# Fitting a nanobody to a colicin D immunity domain protein

The target is a colicin D immunity protein domain-containing protein, possibly just one domain of it. Its site spans helices rich in aromatic residues and the loops beside them.

Target sequence: MNKRIKLERYILKEYQAKDSQTFLYQLNYEFYFDKEKFSILLNNCNSLAKEYHEFGKSDNYDEVVKSLLAIFEHTLYLFFVHFVENDMFTISNYGKDLTATDVSDYYLQIRDITEKIIL

Starting nanobody: QVQLVESGGGLVQPGGSLRLSCAASGITLRNVVVGWYRQAPGKQRELVARSFLDLPAIYADSVKGRFTISRDNDKSTVYLQMNSLKPEDTAVYYCNIITSGKKNGEIKRSWGQGTQVTVSS

Modelled complex:
């Protein structure tokens, strides 16, 4: 129970993207894809999905899942914007430590979590 | 070339409201980070509000609940609605956009000339 609440608060904090230590803040405002932070986010989403499958929906389930799916949709949209010819938004470390294989693997993980998190 | 022109500043009594506008030319605002900053005499420029796409906007704690950033992408205009103004809000307010180009090392910041907001009885 404590674990589920902590994971839910983590997701809501990421969605707000106000704290400069969150993954989404750094992607949006520093133009940097932090692979360690994103891996932690994915692991926490998987753990939250397990909590929901074992203990059912919480009172916050609808808000948290909407926020989680918004984070995923937004991240995928920014991948799309990066690859479209533009000079407005790009991901600064793509082609360095963030590879095309990483991006495709992240998409598959996002899809898997999306299927698991919806009850 | 990107150009930003702020308007809507002026003198207002405490508790009053102002709406700042920032007309952008030479750029489409849809996928750019937009923001408002302010600088009071003798102080450093500080972030007031920031917006990106349809995510929750970010506000300085001192203006949260009183100020609202918005934009009209079709008119290439950014707004700042300022309610319940306080003397501490007196500053020059600057519109700002931040872009990141394809070359990865080119984060570009464009600024307007600023508009004066004075809150005084």
């Amino acid at each position: 129970m404590n674990k589920r609440i902590k994971l839910e608060r983590y997701i809501l904090k990421e969605y707000q993207a106000k704290d400069s230590q969150t993954f989404l803040y750094q992607l949006n405002y520093e133009f940097y894809f932090d692979k360690e932070k994103f891996s932690i986010l994915l692991n926490n989403c998987n753990s939250l999905a397990k909590e929901y499958h074992e203990f059912g929906k919480s009172d916050n389930y609808d808000e948290v899942v909407k926020s989680l799916l918004a984070i995923f949709e937004h991240t995928l949209y920014l991948f799309f914007v990066h690859f479209v010819e533009n000079d407005m938004f790009t991901i600064s470390n793509y082609g360095k430590d963030l590879t095309a294989t990483d991006v495709s693997d992240y998409y598959l993980q996002i899809r898997d979590i999306t299927e698991k998190i919806i009850l | 070339q990107v150009q930003l022109v702020e308007s809507g500043g002026g003198l207002v009594q405490p508790g009053g409201s102002l709406r700042l506008s920032c007309a952008a030319s030479g750029i489409t605002l849809r996928n750019v980070v937009v923001g408002w900053y302010r600088q009071a005499p003798g102080k450093q420029r500080e972030l007031v509000a920031r917006s990106f796409l349809d995510l929750p906007a970010i506000y300085a704690d001192s203006v949260k609940g009183r100020f609202t950033i918005s934009r009209d992408n079709d008119k290439s205009t950014v707004y700042l609605q300022m309610n319940s103004l306080k003397p501490e809000d007196t500053a020059v307010y600057y519109c700002n956009i931040i872009t990141s180009g394809k070359k990865n090392g080119e984060i570009k910041r464009s600024w307007g000339q600023g508009t004066q907001v004075t809150v005084s009885s």

Numbering runs sequentially along each chain, without an antibody scheme. Nothing here is measured: all structures and binding effects are computational predictions. The starting nanobody is the current lead as we begin.

## 1. Position 98

Is binding better after I to R at position 98? No, it is predicted to be about unchanged. This CDR3 residue still rests against target F31, and its new hydrogen bond to the target's Y29 backbone brings no evident gain.

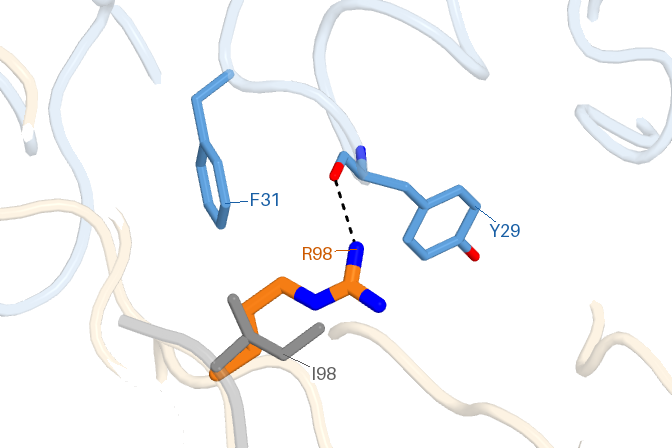
I to R at position 98 near target Y29 and F31, with the old side chain gray, the new one orange and target residues blue. Throughout, dashed lines are the polar contacts of just the one model drawn; the discussion ignores those that don't recur across predictions.

## 2. Position 50

Would R to S at position 50 be worth keeping? No, predicted binding declines. The CDR2 arginine hydrogen-bonds to target Y25 and lies against Y29. Serine, probably too short, only grazes Y29.

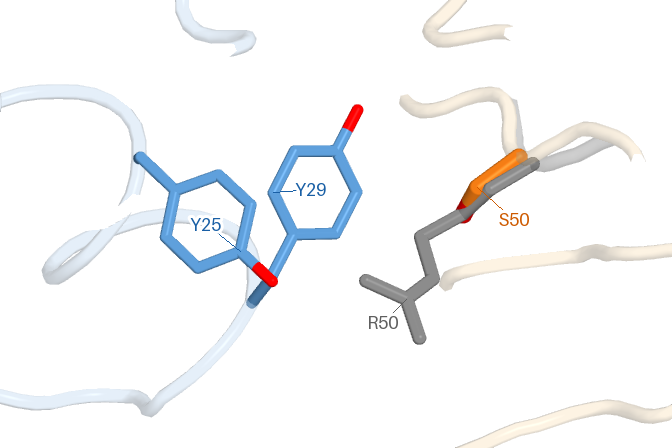
R to S at position 50, with target Y25 and Y29.

## 3. Position 32

Should V to P at position 32 go into affinity maturation? No, modelled binding falls sharply. This CDR1 residue loses most of its contact with target M88, and proline's rigid backbone may also distort the loop.

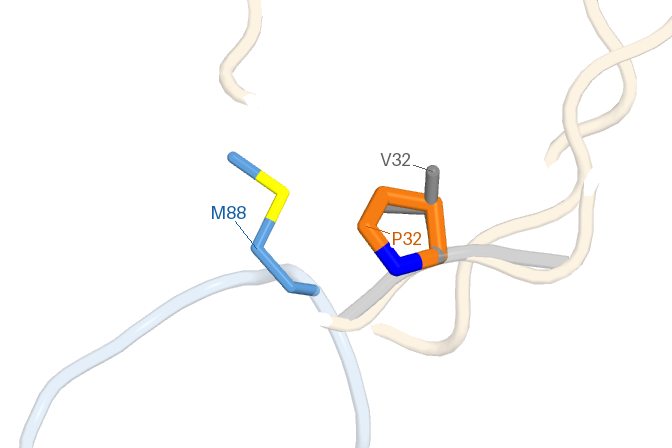
V to P at position 32, with target M88.

## 4. Position 55

Does L to D at position 55 improve binding? No, the prediction is worse. In CDR2, leucine nestles against target Y15, L24 and H74, whereas aspartate hydrogen-bonds to N28 and H74. CDR3 also loses contacts with target H82 and T90. The new bonds probably cannot repay the cost of partly burying a charge.

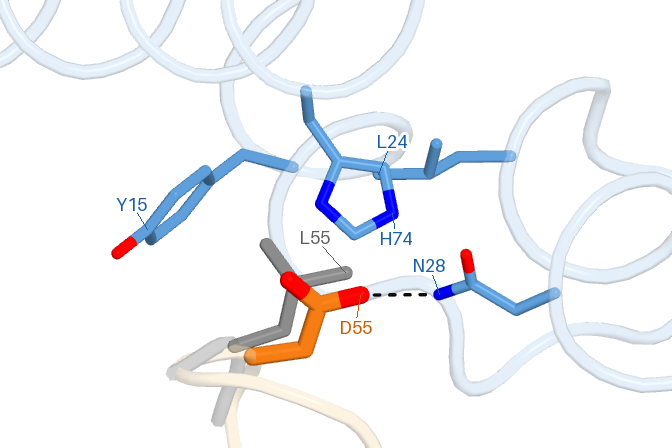
L to D at position 55, with target Y15, L24, N28 and H74.

## 5. Positions 31, 55 and 56

Would we keep N to K at position 31, L to G at position 55 and P to Y at position 56 together? No, predicted binding declines steeply. The original residues meet target Y15, Q16, L24, H74, Y77 and V81. This design cannot be placed reliably on the target, and no single substitution can be blamed.

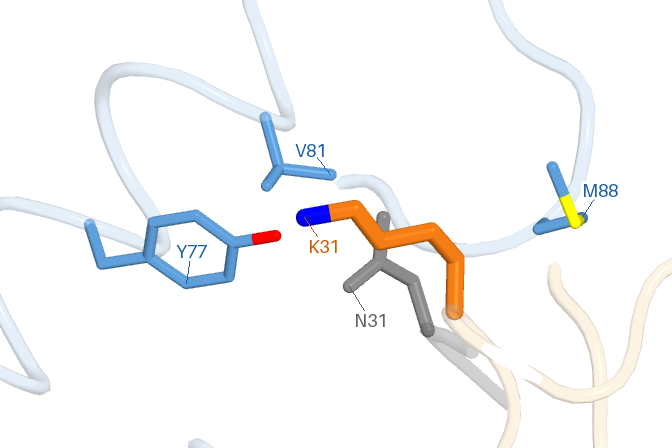
N to K at position 31, laid onto the earlier design's pose, with target Y77, V81 and M88.

## 6. Position 55

Does L to P at position 55 belong in affinity maturation? It is optional, as predicted binding hardly moves. Proline keeps target L24 and H74 but loses Y15, while binder V33 picks up target F31. A compact nonpolar residue seems tolerated, though the current lead stays.

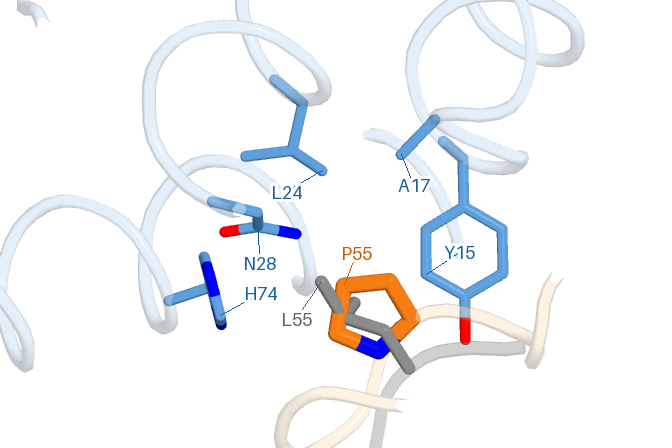
L to P at position 55, with target Y15, L24 and H74.

## 7. Position 33

Is binding better after V to L at position 33? No, it is predicted to be far worse. The CDR1 valine sits against target Y29. Leucine may crowd that spot, but without a trustworthy model of the complex this is a guess.

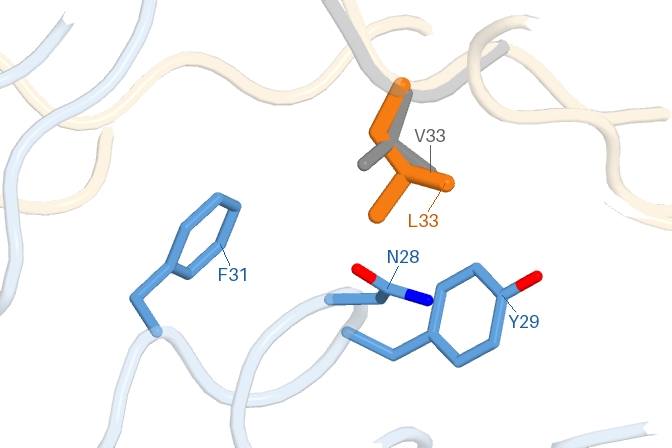
V to L at position 33, with target N28, Y29 and F31.

## 8. Position 55

If we adopt L to M at position 55, is it worth keeping? Yes, predicted binding improves, and this design becomes the current lead. Methionine holds target L24 and H74 and gives up Y15. Its flexible chain may fit more comfortably, though the contacts alone do not explain the gain.

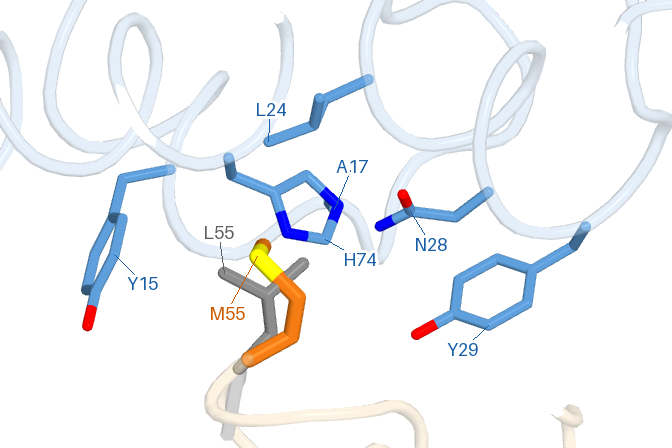
L to M at position 55, with target Y15, L24 and H74.

## 9. Position 108

Should K to R at position 108 go forward? It is optional and is left out, since modelled binding is essentially unaffected. Neither side chain makes lasting contact with the target from this CDR3 position.

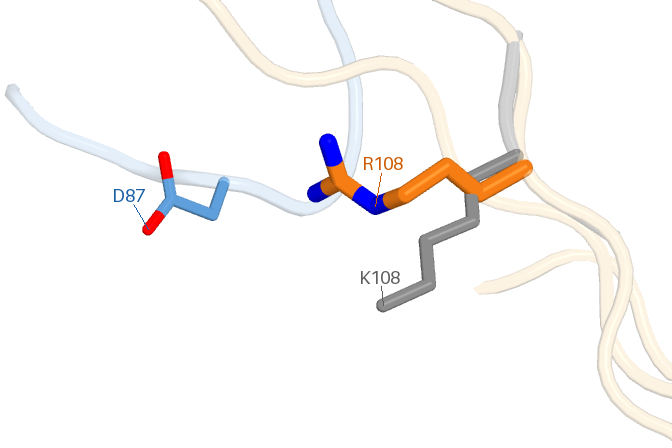
K to R at position 108, with target D87.

## 10. Position 28

Does T to V at position 28 help binding, or not? The prediction is about the same. Both residues merely brush target M88 from CDR1, so exchanging a hydroxyl for a methyl probably matters little.

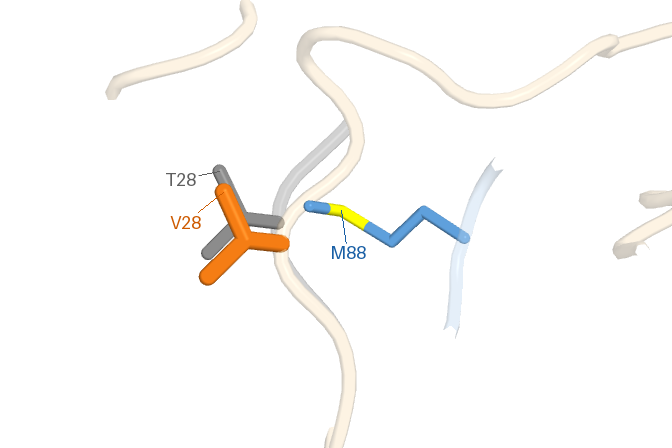
T to V at position 28, with target M88.

## 11. Position 31

Would N to I at position 31 be worth adopting? No, computed binding declines. In the current lead, asparagine hydrogen-bonds to target Y77 and E85. Isoleucine touches Y77, V81 and M88 but cannot make those bonds, which may explain the decline. Binder K102 also loses contacts with target H82 and T90.

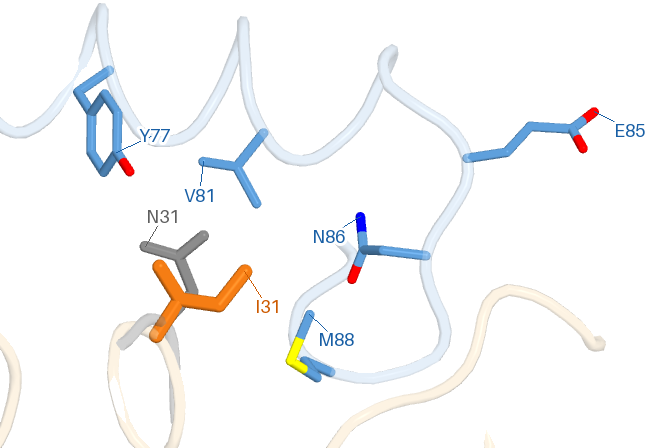
N to I at position 31, with target Y77, V81, E85 and M88.

## 12. Position 102

Should affinity maturation include K to S at position 102? It need not, as predicted binding barely changes. Lysine hydrogen-bonds to the target backbone at H82 and E85 and leans on T90, while serine only skims N86, D87 and T90. The lysine stays, but its contacts seem dispensable.

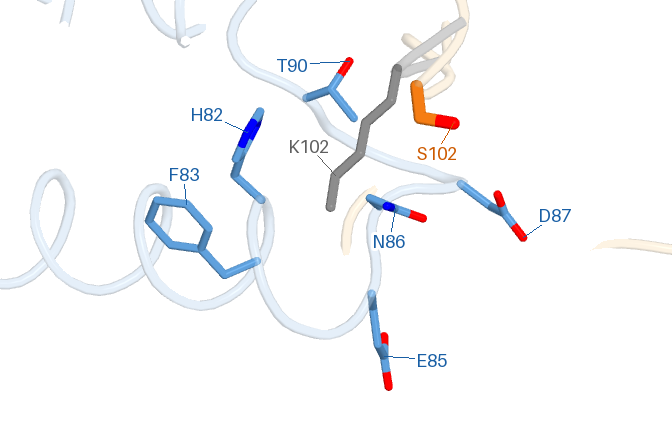
K to S at position 102, with target H82, E85, N86, D87 and T90.

## 13. Position 50

Is binding better with R to G at position 50? No, it is modelled as worse. Arginine lies against target Y29 in the current lead, and glycine scarcely reaches it. As with serine, the likely problem is too little side chain.

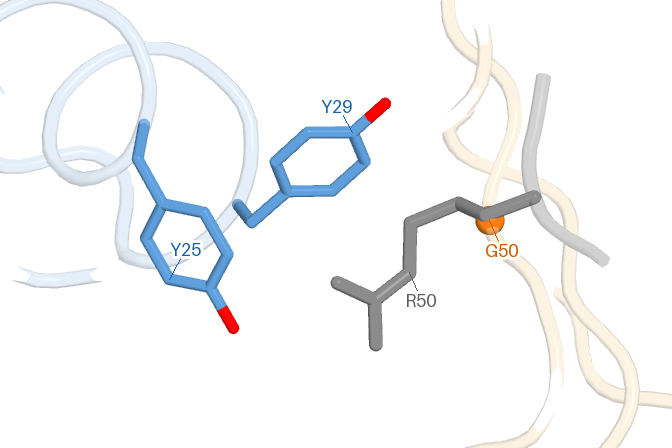
R to G at position 50, with target Y25 and Y29.

## 14. Position 55

Would M to Y at position 55 earn its place? No, predicted binding drops greatly. Tyrosine adds target Y15 and A17 to L24 and H74, but binder L53, P56 and D61 lose their respective contacts with target H74, Q16 and K18. The bulky ring may push its neighbours away.

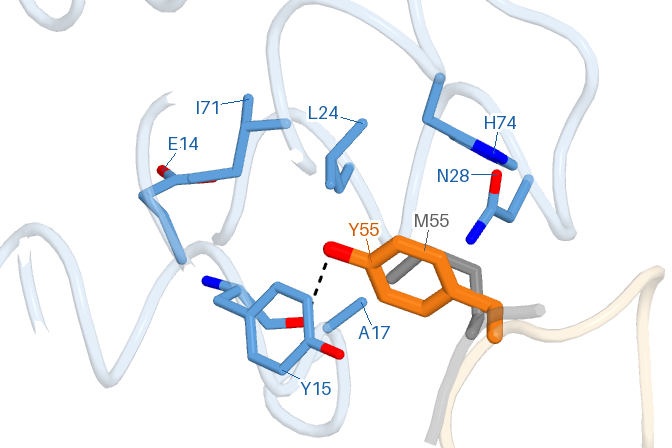
M to Y at position 55, with target Y15, A17, L24 and H74.

## 15. Position 50

Should R to K at position 50 go into affinity maturation? Yes, it boosts predicted binding and joins M55 in the current lead. Lysine keeps target Y29 and adds packing and a hydrogen bond with Y25. Its slimmer tip may suit these tyrosines better than arginine's broad one.

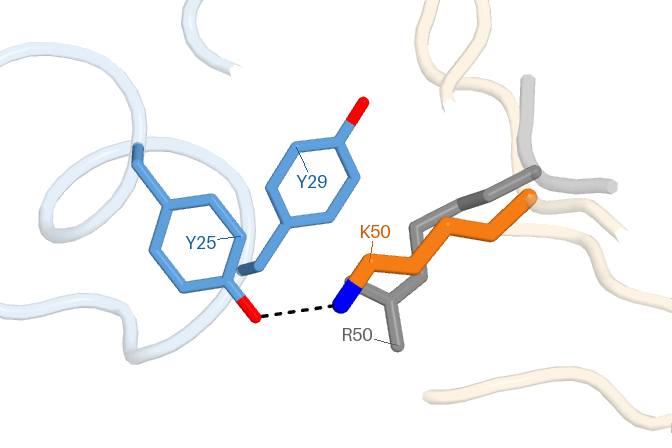
R to K at position 50, with target Y25 and Y29.

## 16. Positions 99, 101 and 105

Is binding better after T to F at position 99, G to P at position 101 and G to R at position 105? Yes, it is predicted to be, and all three enter the current lead.

F99 meets target M88, as threonine does. P101 gives up a backbone hydrogen bond to target T90. Where glycine hardly reaches the target, R105 lies along H82 and T90 and hydrogen-bonds to the Y94 backbone. Elsewhere, binder V33 loses target F31, and binder M55 loses target L24. Arginine's reach or a stiffer CDR3 could help, but we cannot separate the contributions.

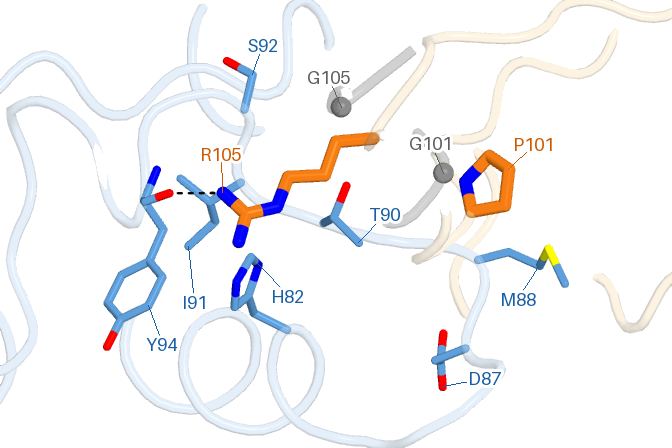
G to R at position 105 and G to P at position 101, with target H82, M88, T90 and Y94.

## 17. Positions 58, 100 and 107

Would I to Y at position 58, S to T at position 100 and I to Y at position 107 be worth keeping? No, modelled binding declines. Y58 retains target K18 but loses Y25 and Y29. T100 trades a backbone-to-backbone bond with target T90 for one from its side chain, and Y107 stays on target F31. Leaving the tyrosines may be costly, though no substitution is tested alone.

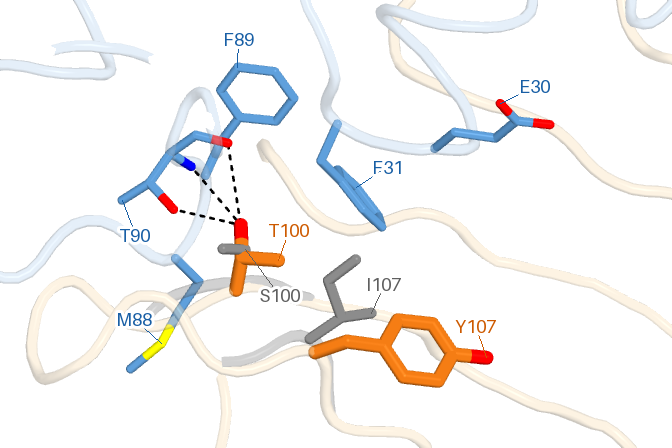
S to T at position 100 and I to Y at position 107, with target F31, M88 and T90.

## 18. Positions 56, 100 and 107

Should P to D at position 56, S to F at position 100 and I to R at position 107 go forward? They are optional: predicted binding is similar, so the current lead stands.

D56 leaves target Y15 and Q16, and binder D61 loses its salt bridge to target K18. F100 loses serine's side-chain hydrogen bond, but keeps the backbone pairing and adds packing against target T90 and S92. R107 still meets target F31. Gains and losses may cancel.

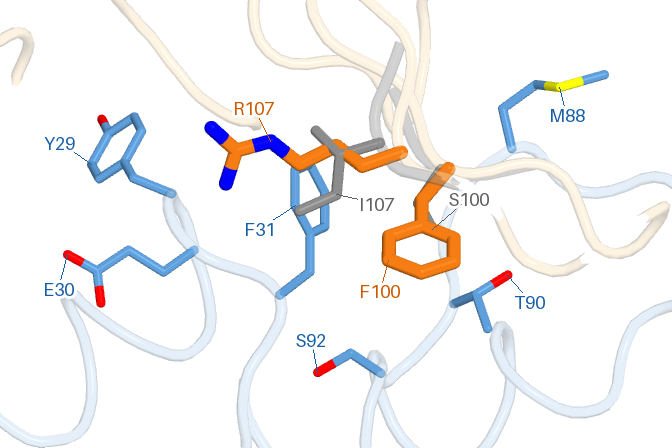
S to F at position 100 and I to R at position 107, with target F31, M88, T90 and S92.

## 19. Position 50

Is binding better after K to I at position 50? No, it is predicted to be about level, so lysine stays. Isoleucine loses target Y25 but keeps Y29, suggesting that covering Y29 matters more than the hydrogen bond.

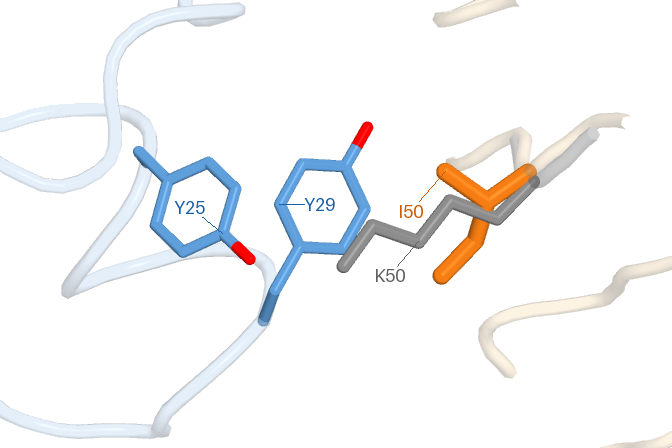
K to I at position 50, with target Y25 and Y29.

## What this target wants

The best overall is design 16, predicted to bind far better than the start, with a confidently modelled interface. It carries K50, M55, F99, P101 and R105.

Final sequence: QVQLVESGGGLVQPGGSLRLSCAASGITLRNVVVGWYRQAPGKQRELVAKSFLDMPAIYADSVKGRFTISRDNDKSTVYLQMNSLKPEDTAVYYCNIIFSPKKNREIKRSWGQGTQVTVSS

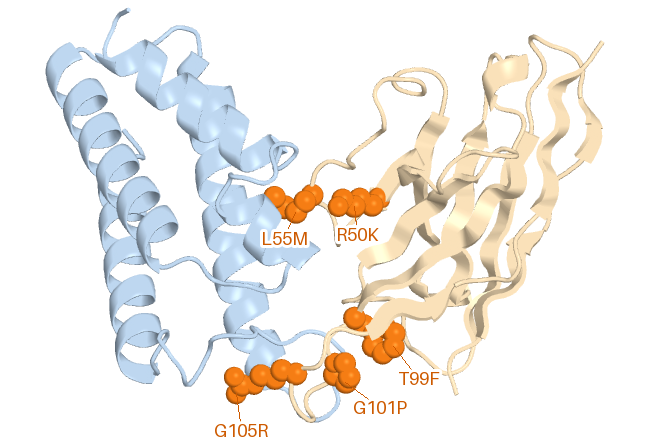
The whole final complex, with the target pale blue, the binder pale orange and side chains that differ from the start as orange spheres.

On the target's helices, the predictions favor close, mostly nonpolar packing from CDR2. Binder position 50 needs enough side chain to cover target Y29, as lysine or isoleucine provides. Position 55, beside target H74, prefers a moderately sized nonpolar residue, with methionine the best tried. Binder F52, L53 and I58 also carry this surface, though none is tested alone. In CDR1, the predictions favor a hydrogen-bonding asparagine at 31 and valines at 32 and 33.

Along the target's loop, they favor a CDR3 that pairs the backbone of position 100 with target M88 and T90 and carries F99, P101 and R105 as a set.

They argue against tiny residues at binder position 50, aspartate or tyrosine at 55, isoleucine at 31, proline at 32 and leucine at 33.